# Editing a minibinder against a DUF3124 domain-containing protein

Target, a DUF3124 domain-containing protein from Gammaproteobacteria: MVERVIIQKASGAGPALSLCLALGSLAPGGPALAEPRAVHSQLLYVPVYSEIAYGDRRHTLNLSATVTVRNTDRKTPLKITRVDYFDTAGSLIRSYQSAPRQLAPMASDYYVISGADRSGGTAASFLIAWESTEAVSPPRVEAVMIGAAATHGISFTSTAQVLEERP

Starting binder, 75 residues: QSEEEEEEEERQARLLRRFGSAVVQAVRNGNMSAEEAIEVISEVYGAFKEAGMPESLLDVLNEYHQRLTEMEAQQ

The predicted pose of the binder on its target:
């Protein structure tokens, strides 16, 4: 789920607050006893904001971003096979993996885009692929964006969207 | 300071800690150098200081800067 942030100037209400959950709100079906699902692979899209526009004067604010990949399975490793960063136009900027990287149970991996790195623009993204030979709890993948403008600090998160999944 | 402002400052501090921790862990995992990480934290600190953010938030960033400086010295 993507958390929405409203950026306000010093004279307005406080910075936008939000977070990762709304669910989805119109839940399909009635309550069910959920078993934690397990899957063999996913291709994930992670929204990343490397900069945002603000104010009537079309100022831009640079953001630093960190992407986290957390293996939530308590027993089984997974293998991260693709970590690619794309700009707003969809052009590949950088590939962070030259070879697949194993992520042990409960372990995490982290990728950082510096605020000085403006190549991504406003609506950049990561594509992250992972797989496992065993079905595993899907990893939790999200980004944290941090910056400051005027008299406010700006901080918010985005959550990965599943593009492809092999159960 | 109003209750609403304190809640917002606490939420900002929590996200800054998640951010700072992620930067530290990226260095530990070999995904970036300590020098690069120090630059990232320093840029955010400078932006927050120029914006006049509360010292509680600057202190969070200083904590991670200090951790990263120690990690750099041990490399």
């Amino acid at each position: 789920m993507v958390e929405r942030v409203i950026i306000q100037k010093a004279s307005g209400a406080g910075p936008a607050l939000s977070l990762c959950l709304a669910l989805g709100s119109l839940a399909p079906g009635g309550p069910a006893l959920a078993e934690p699902r397990a899957v063999h692979s996913q291709l994930l899209y992670v929204p990343v904001y490397s900069e945002i526009a603000y104010g009537d004067r079309r100022h831009t604010l640079n953001l630093s971003a960190t992407v986290t990949v957390r293996n939530t399975d308590r027993k089984t490793p997974l293998k991260i096979t693709r970590v690619d960063y794309f700009d707003t136009a969809g052009s590949l900027i950088r590939s962070y993996q030259s070879a697949p990287r194993q992520l042990a149970p409960m372990a995490s991996d982290y990728y950082v885009i510096s605020g000085a790195d403006r190549s991504g623009g406003t609506a950049a993204s990561f594509l992250i692929a992972w797989e496992s030979t065993e079905a595993v709890s899907p990893p939790r993948v999200e980004a944290v964006m941090i910056g400051a403008a005027a008299t406010h600090g700006i901080s918010f998160t985005s959550t990965a969207q599943v593009l492809e999944e092999r159960p | 300071q109003s209750e609403e402002e304190e809640e917002e400052e606490e939420r900002q501090a929590r996200l800054l800690r998640r951010f700072g921790s992620a930067v530290v862990q990226a260095v530990r995992n070999g995904n970036m150098s300590a020098e690069e990480a120090i630059e990232v934290i320093s840029e955010v600190y400078g932006a927050f200081k120029e914006a006049g953010m509360p010292e509680s938030l600057l202190d969070v960033l200083n904590e991670y800067h200090q951790r990263l400086t120690e990690m750099e010295a041990q490399q």

The site is mostly β-strand. It runs from the target's R101 and S108–V112, across S64–T68, to E142–T157, and includes loops at S114–A116 and A150–T151. The binder covers it with helix 1, helix 2 and their adjoining loops. All structures and changes in binding described here are predictions, not measurements.

Each mutant is compared with the reference, the best design so far, which is initially the starting binder. Edits always refer to the binder.

## 1. Q12->L/M53->H

The Q12->L/M53->H change is predicted to hurt binding badly. In the reference, Q12 on helix 1 hydrogen-bonds to the backbone of target G153, and loop residue M53 rests against H152 and G153. The mutant has no dependable placement. Leucine cannot make that bond and histidine is more polar and rigid than methionine, so either could be responsible.

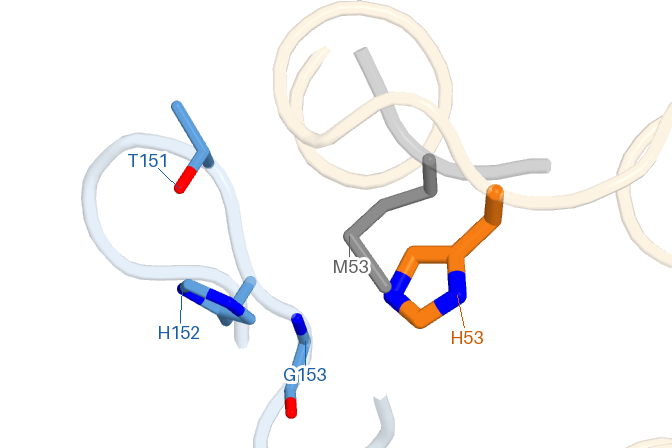
M53->H near target T151, H152 and G153, with the old side chain gray, the new one orange and target residues blue. These views use one predicted model apiece and draw its polar contacts as dashes; the text follows the consensus of the predictions, so the two can differ.

## 2. E43->L

After E43->L, the binder is expected to hold the target far more loosely than the reference does. E43, on helix 2, hydrogen-bonds to target S114 and the A116 backbone. Leucine offers this loop no polar group, which may be why the model cannot settle on a complex.

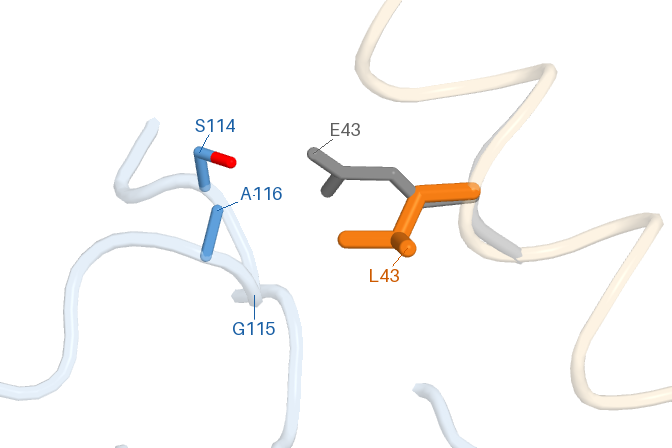
E43->L, overlaid on the reference pose, near target S114, G115 and A116.

## 3. L15->A/N31->D

When L15->A/N31->D is applied, modelled binding weakens sharply. L15 on helix 1 lies against target S155. Loop residue N31 hydrogen-bonds to R101, D109 and the Y110 backbone, and touches Y111. Docking becomes uncertain, perhaps because alanine covers less surface, or because aspartate loses the amide donor and brings negative charge beside D109.

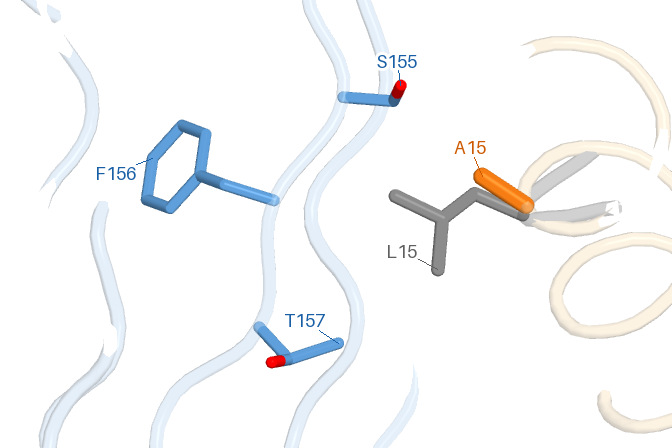
L15->A, overlaid on the reference pose, near target S155, F156 and T157.

## 4. R11->K/E43->V

R11->K/E43->V strongly disfavors predicted binding. R11, on helix 1, has no stable target contact here, and lysine keeps its charge. Valine removes the carboxylate that meets target S114 and A116. Given mutant 2, position 43 is the likelier reason that no reliable pose emerges.

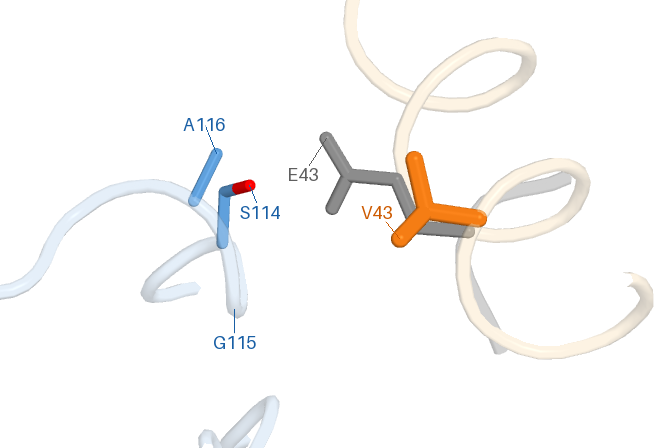
E43->V, overlaid on the reference pose, near target S114, G115 and A116.

## 5. E43->I

Consider E43->I, which greatly worsens computed binding. Like leucine and valine, isoleucine cannot hydrogen-bond through its side chain to the target's S114–A116 loop, and the binder's position is again unresolved. The common factor seems to be replacing an acidic group with hydrocarbon.

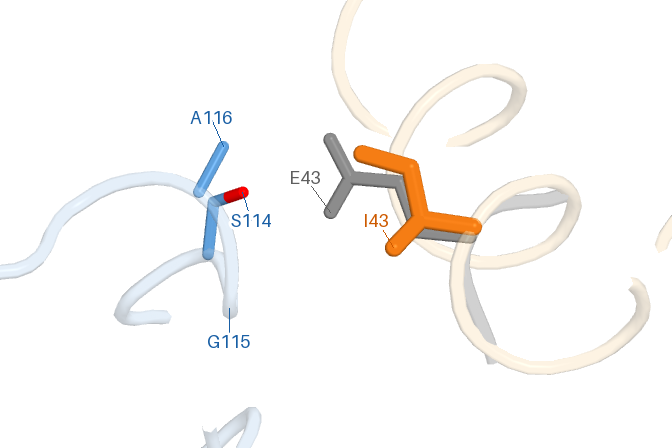
E43->I, overlaid on the reference pose, beside target S114–A116.

## 6. L16->I/M32->W

The L16->I/M32->W change is predicted to hurt binding severely. L16 on helix 1 meets target I146, and M32 in the loop meets V112. Both replacements are hydrophobic, yet the mutant docks unconvincingly. Shape may matter: isoleucine branches close to the helix backbone, and tryptophan is much bulkier than methionine.

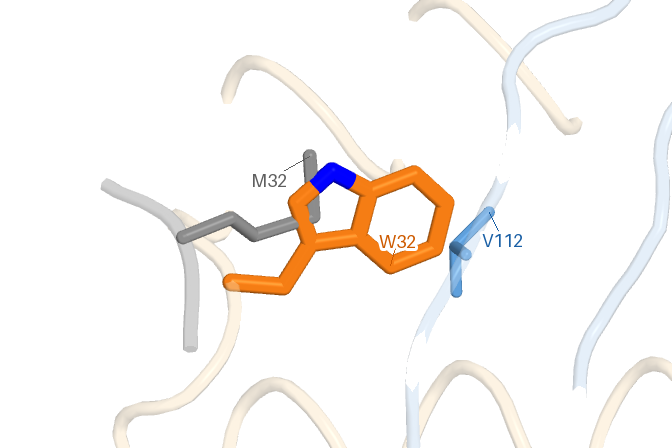
M32->W near target V112.

## 7. E8->S/A26->V

After E8->S/A26->V, the modelled hold on the target is much looser than the reference's. Both positions lie on helix 1, where E8 makes no lasting contact and A26 sits against target Y110. No clear binding mode remains. Valine may crowd the tyrosine, though serine could also destabilize the helix.

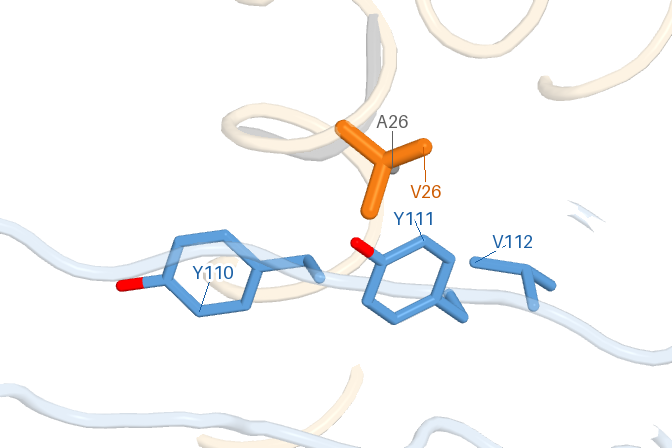
A26->V, overlaid on the reference pose, near target Y110, Y111 and V112.

## 8. A22->I/A47->M

When A22->I/A47->M is applied, binding should weaken. A22 on helix 1 nestles against target T66 and Y110, while A47 on helix 2 only grazes A148. The mutant's contacts cannot be trusted. Isoleucine may be a poor match for the hydroxyl-bearing surface, or methionine may not fit near A148.

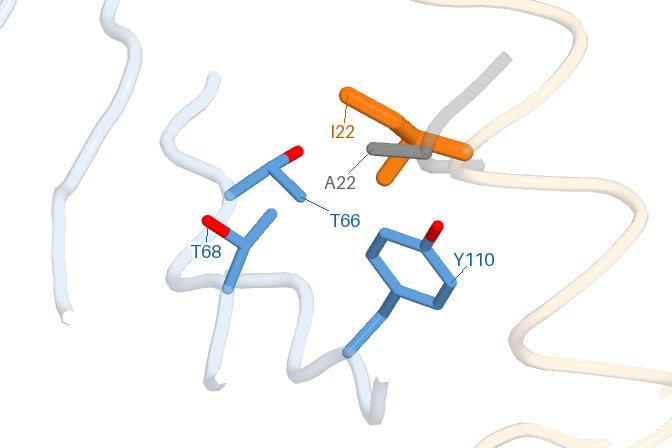
A22->I near target T66, T68 and Y110.

## 9. E8->M/N29->G

E8->M/N29->G heavily disfavors computed binding. N29, at the end of helix 1, hydrogen-bonds to target D109 and the S108 backbone, and its own backbone bonds to R101. Glycine removes the side chain and adds flexibility, plausibly explaining the ill-defined complex. E8 has no steady partner, but its role is not tested separately.

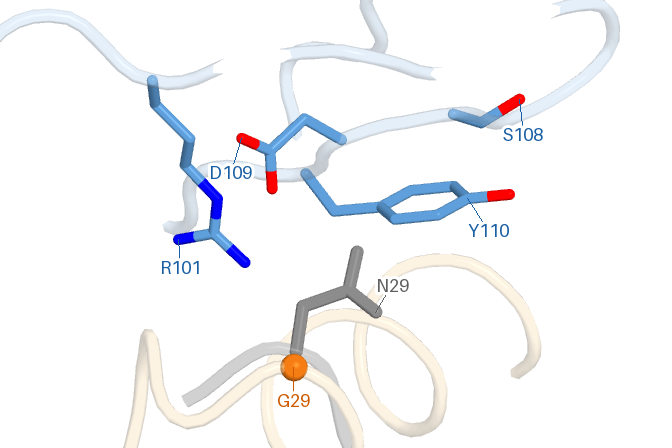
N29->G, overlaid on the reference pose, near target R101, S108, D109 and Y110.

## 10. R18->N/F19->L

Consider R18->N/F19->L, which is expected to worsen binding greatly. On helix 1, R18 forms a salt bridge with target E142, and F19 spreads over S64, T66 and I146. The mutant gives up both the charge and the aromatic ring, and either loss could leave it without a settled position.

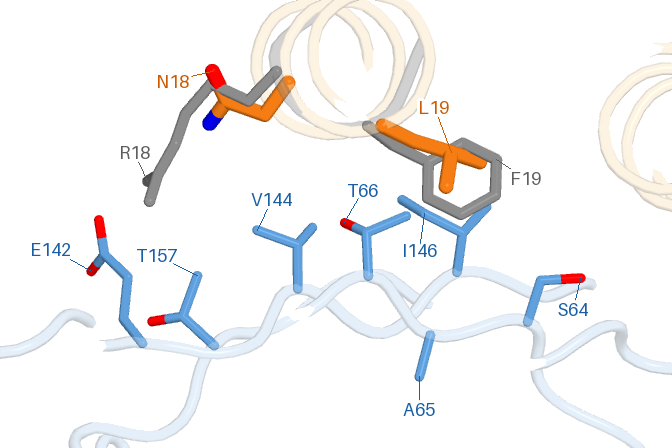
R18->N/F19->L, overlaid on the reference pose, near target S64, T66, E142 and I146.

## 11. N29->H

The N29->H change is predicted to help binding greatly. H29 keeps the hydrogen bond to target D109 and the backbone bond to R101, drops the bond to S108, and now lies against Y110. An imidazole can both hydrogen-bond and pack against an aromatic ring, which probably suits this spot.

Elsewhere, binder F19 gains target A65, binder A51 gains A148 and A149, and binder Q12 loses its bond to G153, suggesting a small shift in seating. This mutant becomes the reference.

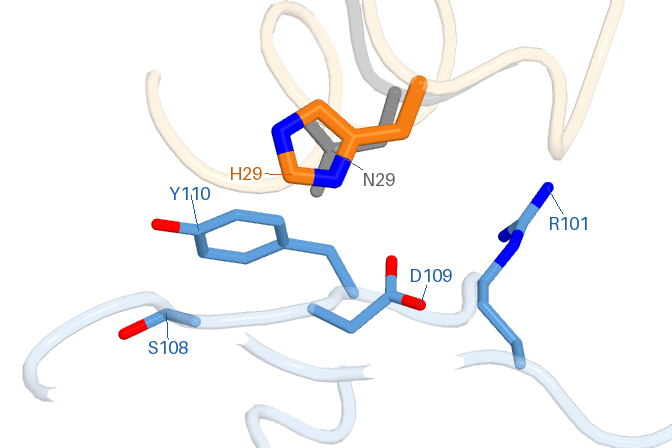
N29->H near target R101, S108, D109 and Y110.

## 12. N31->K/M53->S

After N31->K/M53->S, the binder is predicted to grip far more loosely than the new reference. Lysine replaces the compact amide bonded to target R101, D109 and Y110, and may repel R101. Serine shortens the side chain lying on H152 and G153. The resulting pose is unreliable, and neither edit can be singled out.

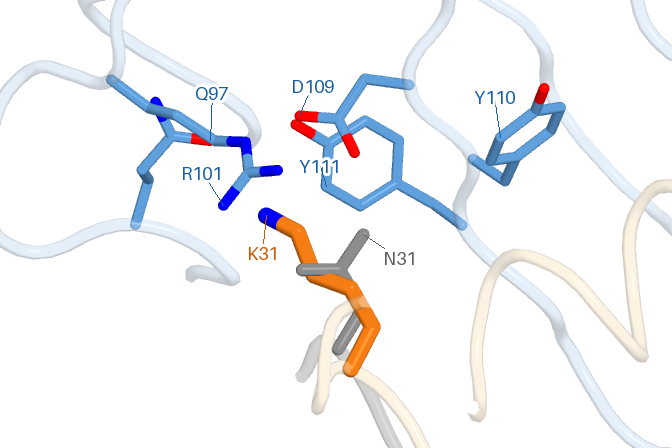
N31->K near target Q97, R101, D109, Y110 and Y111.

## 13. L16->K/Q25->D

When L16->K/Q25->D is applied, binding should weaken considerably. These helix 1 residues rest on target I146 and Y110, respectively. The model finds no convincing arrangement. Lysine puts charge at a hydrophobic contact, apparently another poor match for the leucine's place, while aspartate is shorter than glutamine and less suited to a helix.

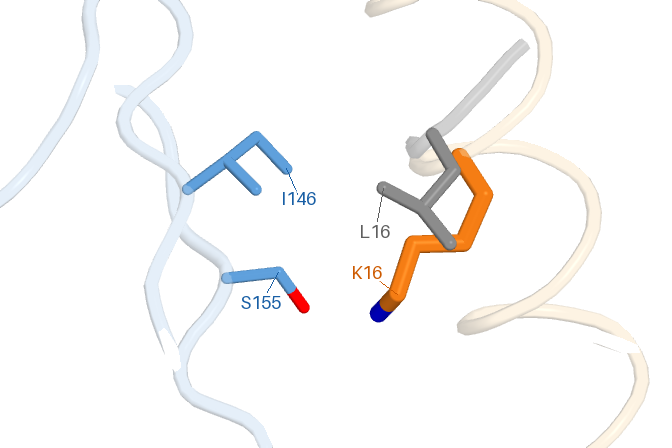
L16->K, overlaid on the reference pose, near target I146 and S155.

## 14. A26->L/V40->L

A26->L/V40->L strongly disfavors modelled binding. A26 faces target Y110, and V40 on helix 2 contacts V112 and S114. Both edits add bulk where the surfaces already meet, so crowding is a reasonable guess for the uncertain docking.

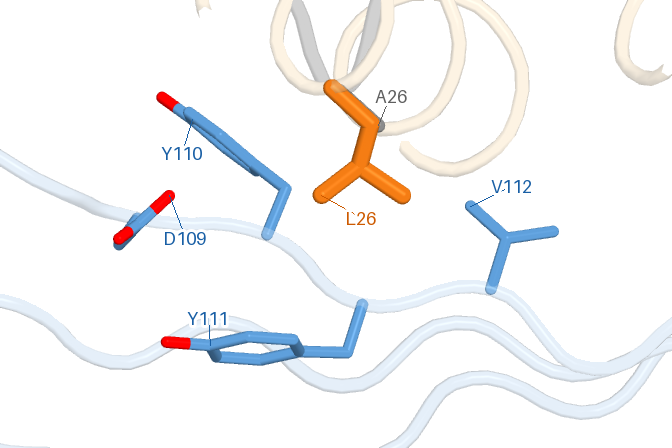
A26->L, overlaid on the reference pose, near target D109–V112.

## 15. R18->H/A26->I

Consider R18->H/A26->I, which markedly worsens predicted binding. In this reference R18 touches target V144 as well as pairing with E142, and histidine is shorter and mostly uncharged. Isoleucine again enlarges position 26 against Y110. Either could account for the lack of a well-defined complex.

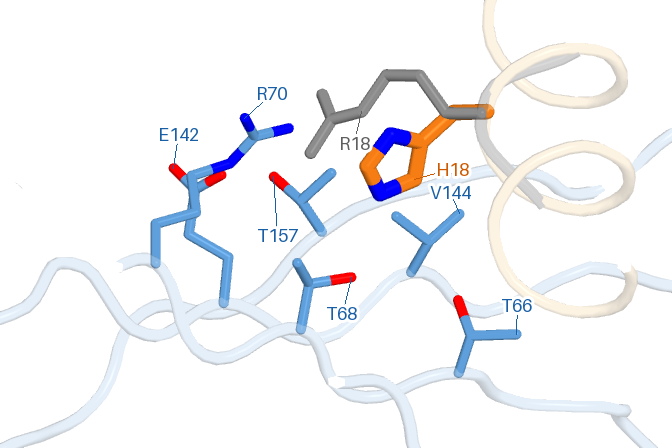
R18->H, overlaid on the reference pose, near target E142, V144 and T157.

## 16. A22->N/M32->I

The A22->N/M32->I change is predicted to help binding. N22 retains alanine's packing against target T66 and Y110 and adds hydrogen bonds to T66 and T68. I32 contacts V112, as methionine did. An amide suits threonine hydroxyls, so the contrast with mutant 8 may reflect polarity more than size. Neither edit is tested alone, and the credit stays with the pair. Both join H29 in the new reference.

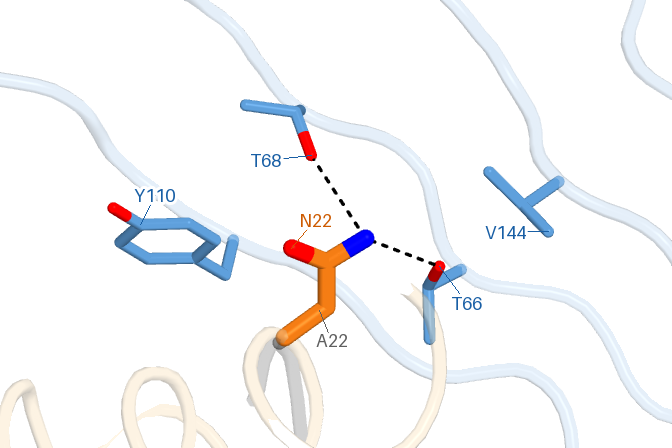
A22->N near target T66, T68, Y110 and V144.

## 17. L15->I/E43->A

After L15->I/E43->A, the computed hold is far looser than the reference's, with no trustworthy pose. L15 now touches target S155 and F156, and isoleucine may fit there less well. E43 now only lies against G115, so lost hydrogen bonds cannot explain this result. Glutamate may matter for its polarity more generally, but the contacts do not settle it.

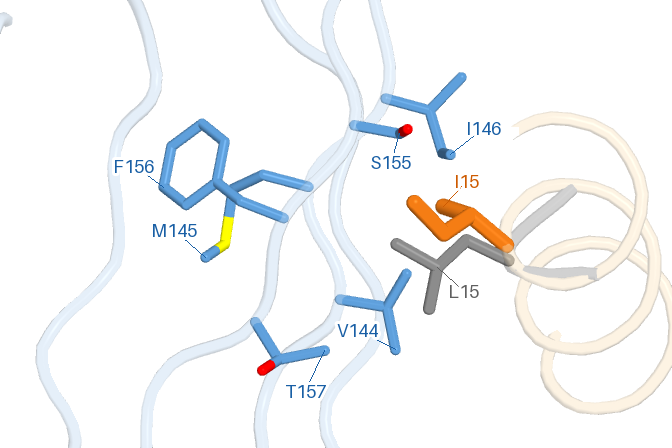
L15->I, overlaid on the reference pose, near target I146, S155 and F156.

## 18. R11->M/V44->L

When R11->M/V44->L is applied, binding should weaken sharply. R11 now hydrogen-bonds to the side chain and backbone of target S155, which methionine cannot reproduce. V44 on helix 2 just brushes S64 and I146, and leucine could disturb the fit there. The complex is too uncertain to tell these effects apart.

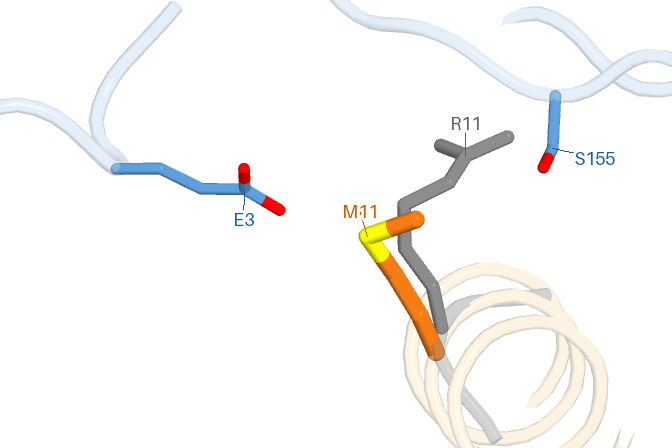
R11->M, overlaid on the reference pose, near target E3 and S155.

## The final design and what the target favors

The best design is mutant 16: QSEEEEEEEERQARLLRRFGSNVVQAVRHGNISAEEAIEVISEVYGAFKEAGMPESLLDVLNEYHQRLTEMEAQQ

It carries A22->N/N29->H/M32->I and is predicted to bind far better than the starting binder. Its interface is confidently modelled, and H29 here also hydrogen-bonds to the backbone of target S108.

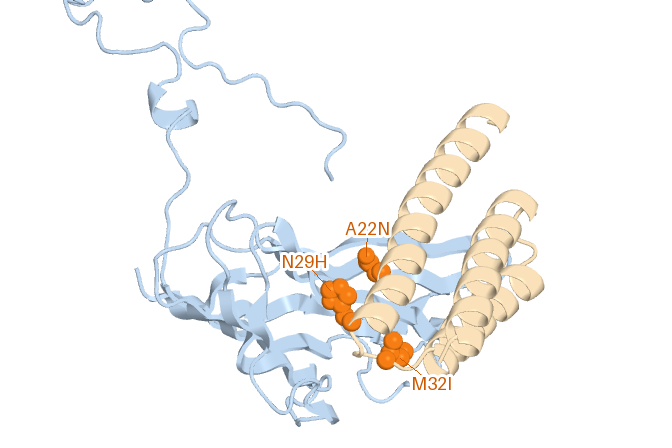
The whole final complex, with the target pale blue, the binder pale orange and side chains that differ from the start as orange spheres.

The predictions favor a hydrophobic center: binder L16, F19 and F48 around target I146, and V23, I32 and V40 around V112. Binder L15 covers S155 and F156, while A51 and M53 cover the stretch from A148 to G153. Against target Y110, they favor Q25, a small A26 and, most clearly, histidine at 29, whose ring packs there while bonding to D109.

Around this center, they favor matched polar groups: asparagine at binder position 22 for target T66 and T68, asparagine at 31 for R101 and D109, arginine at 18 for E142, arginine at 11 for S155, and glutamate at 43 beside the S114–A116 loop.

The best-supported thing to avoid is a hydrophobic replacement for E43. The predictions also disfavor enlarging A26, tryptophan at 32, glycine at 29, charge at 16 or 31, and replacing R18, F19 or M53. Even swapping L15 or L16 for isoleucine looks risky. These further cautions come from paired edits and are less certain for any single position.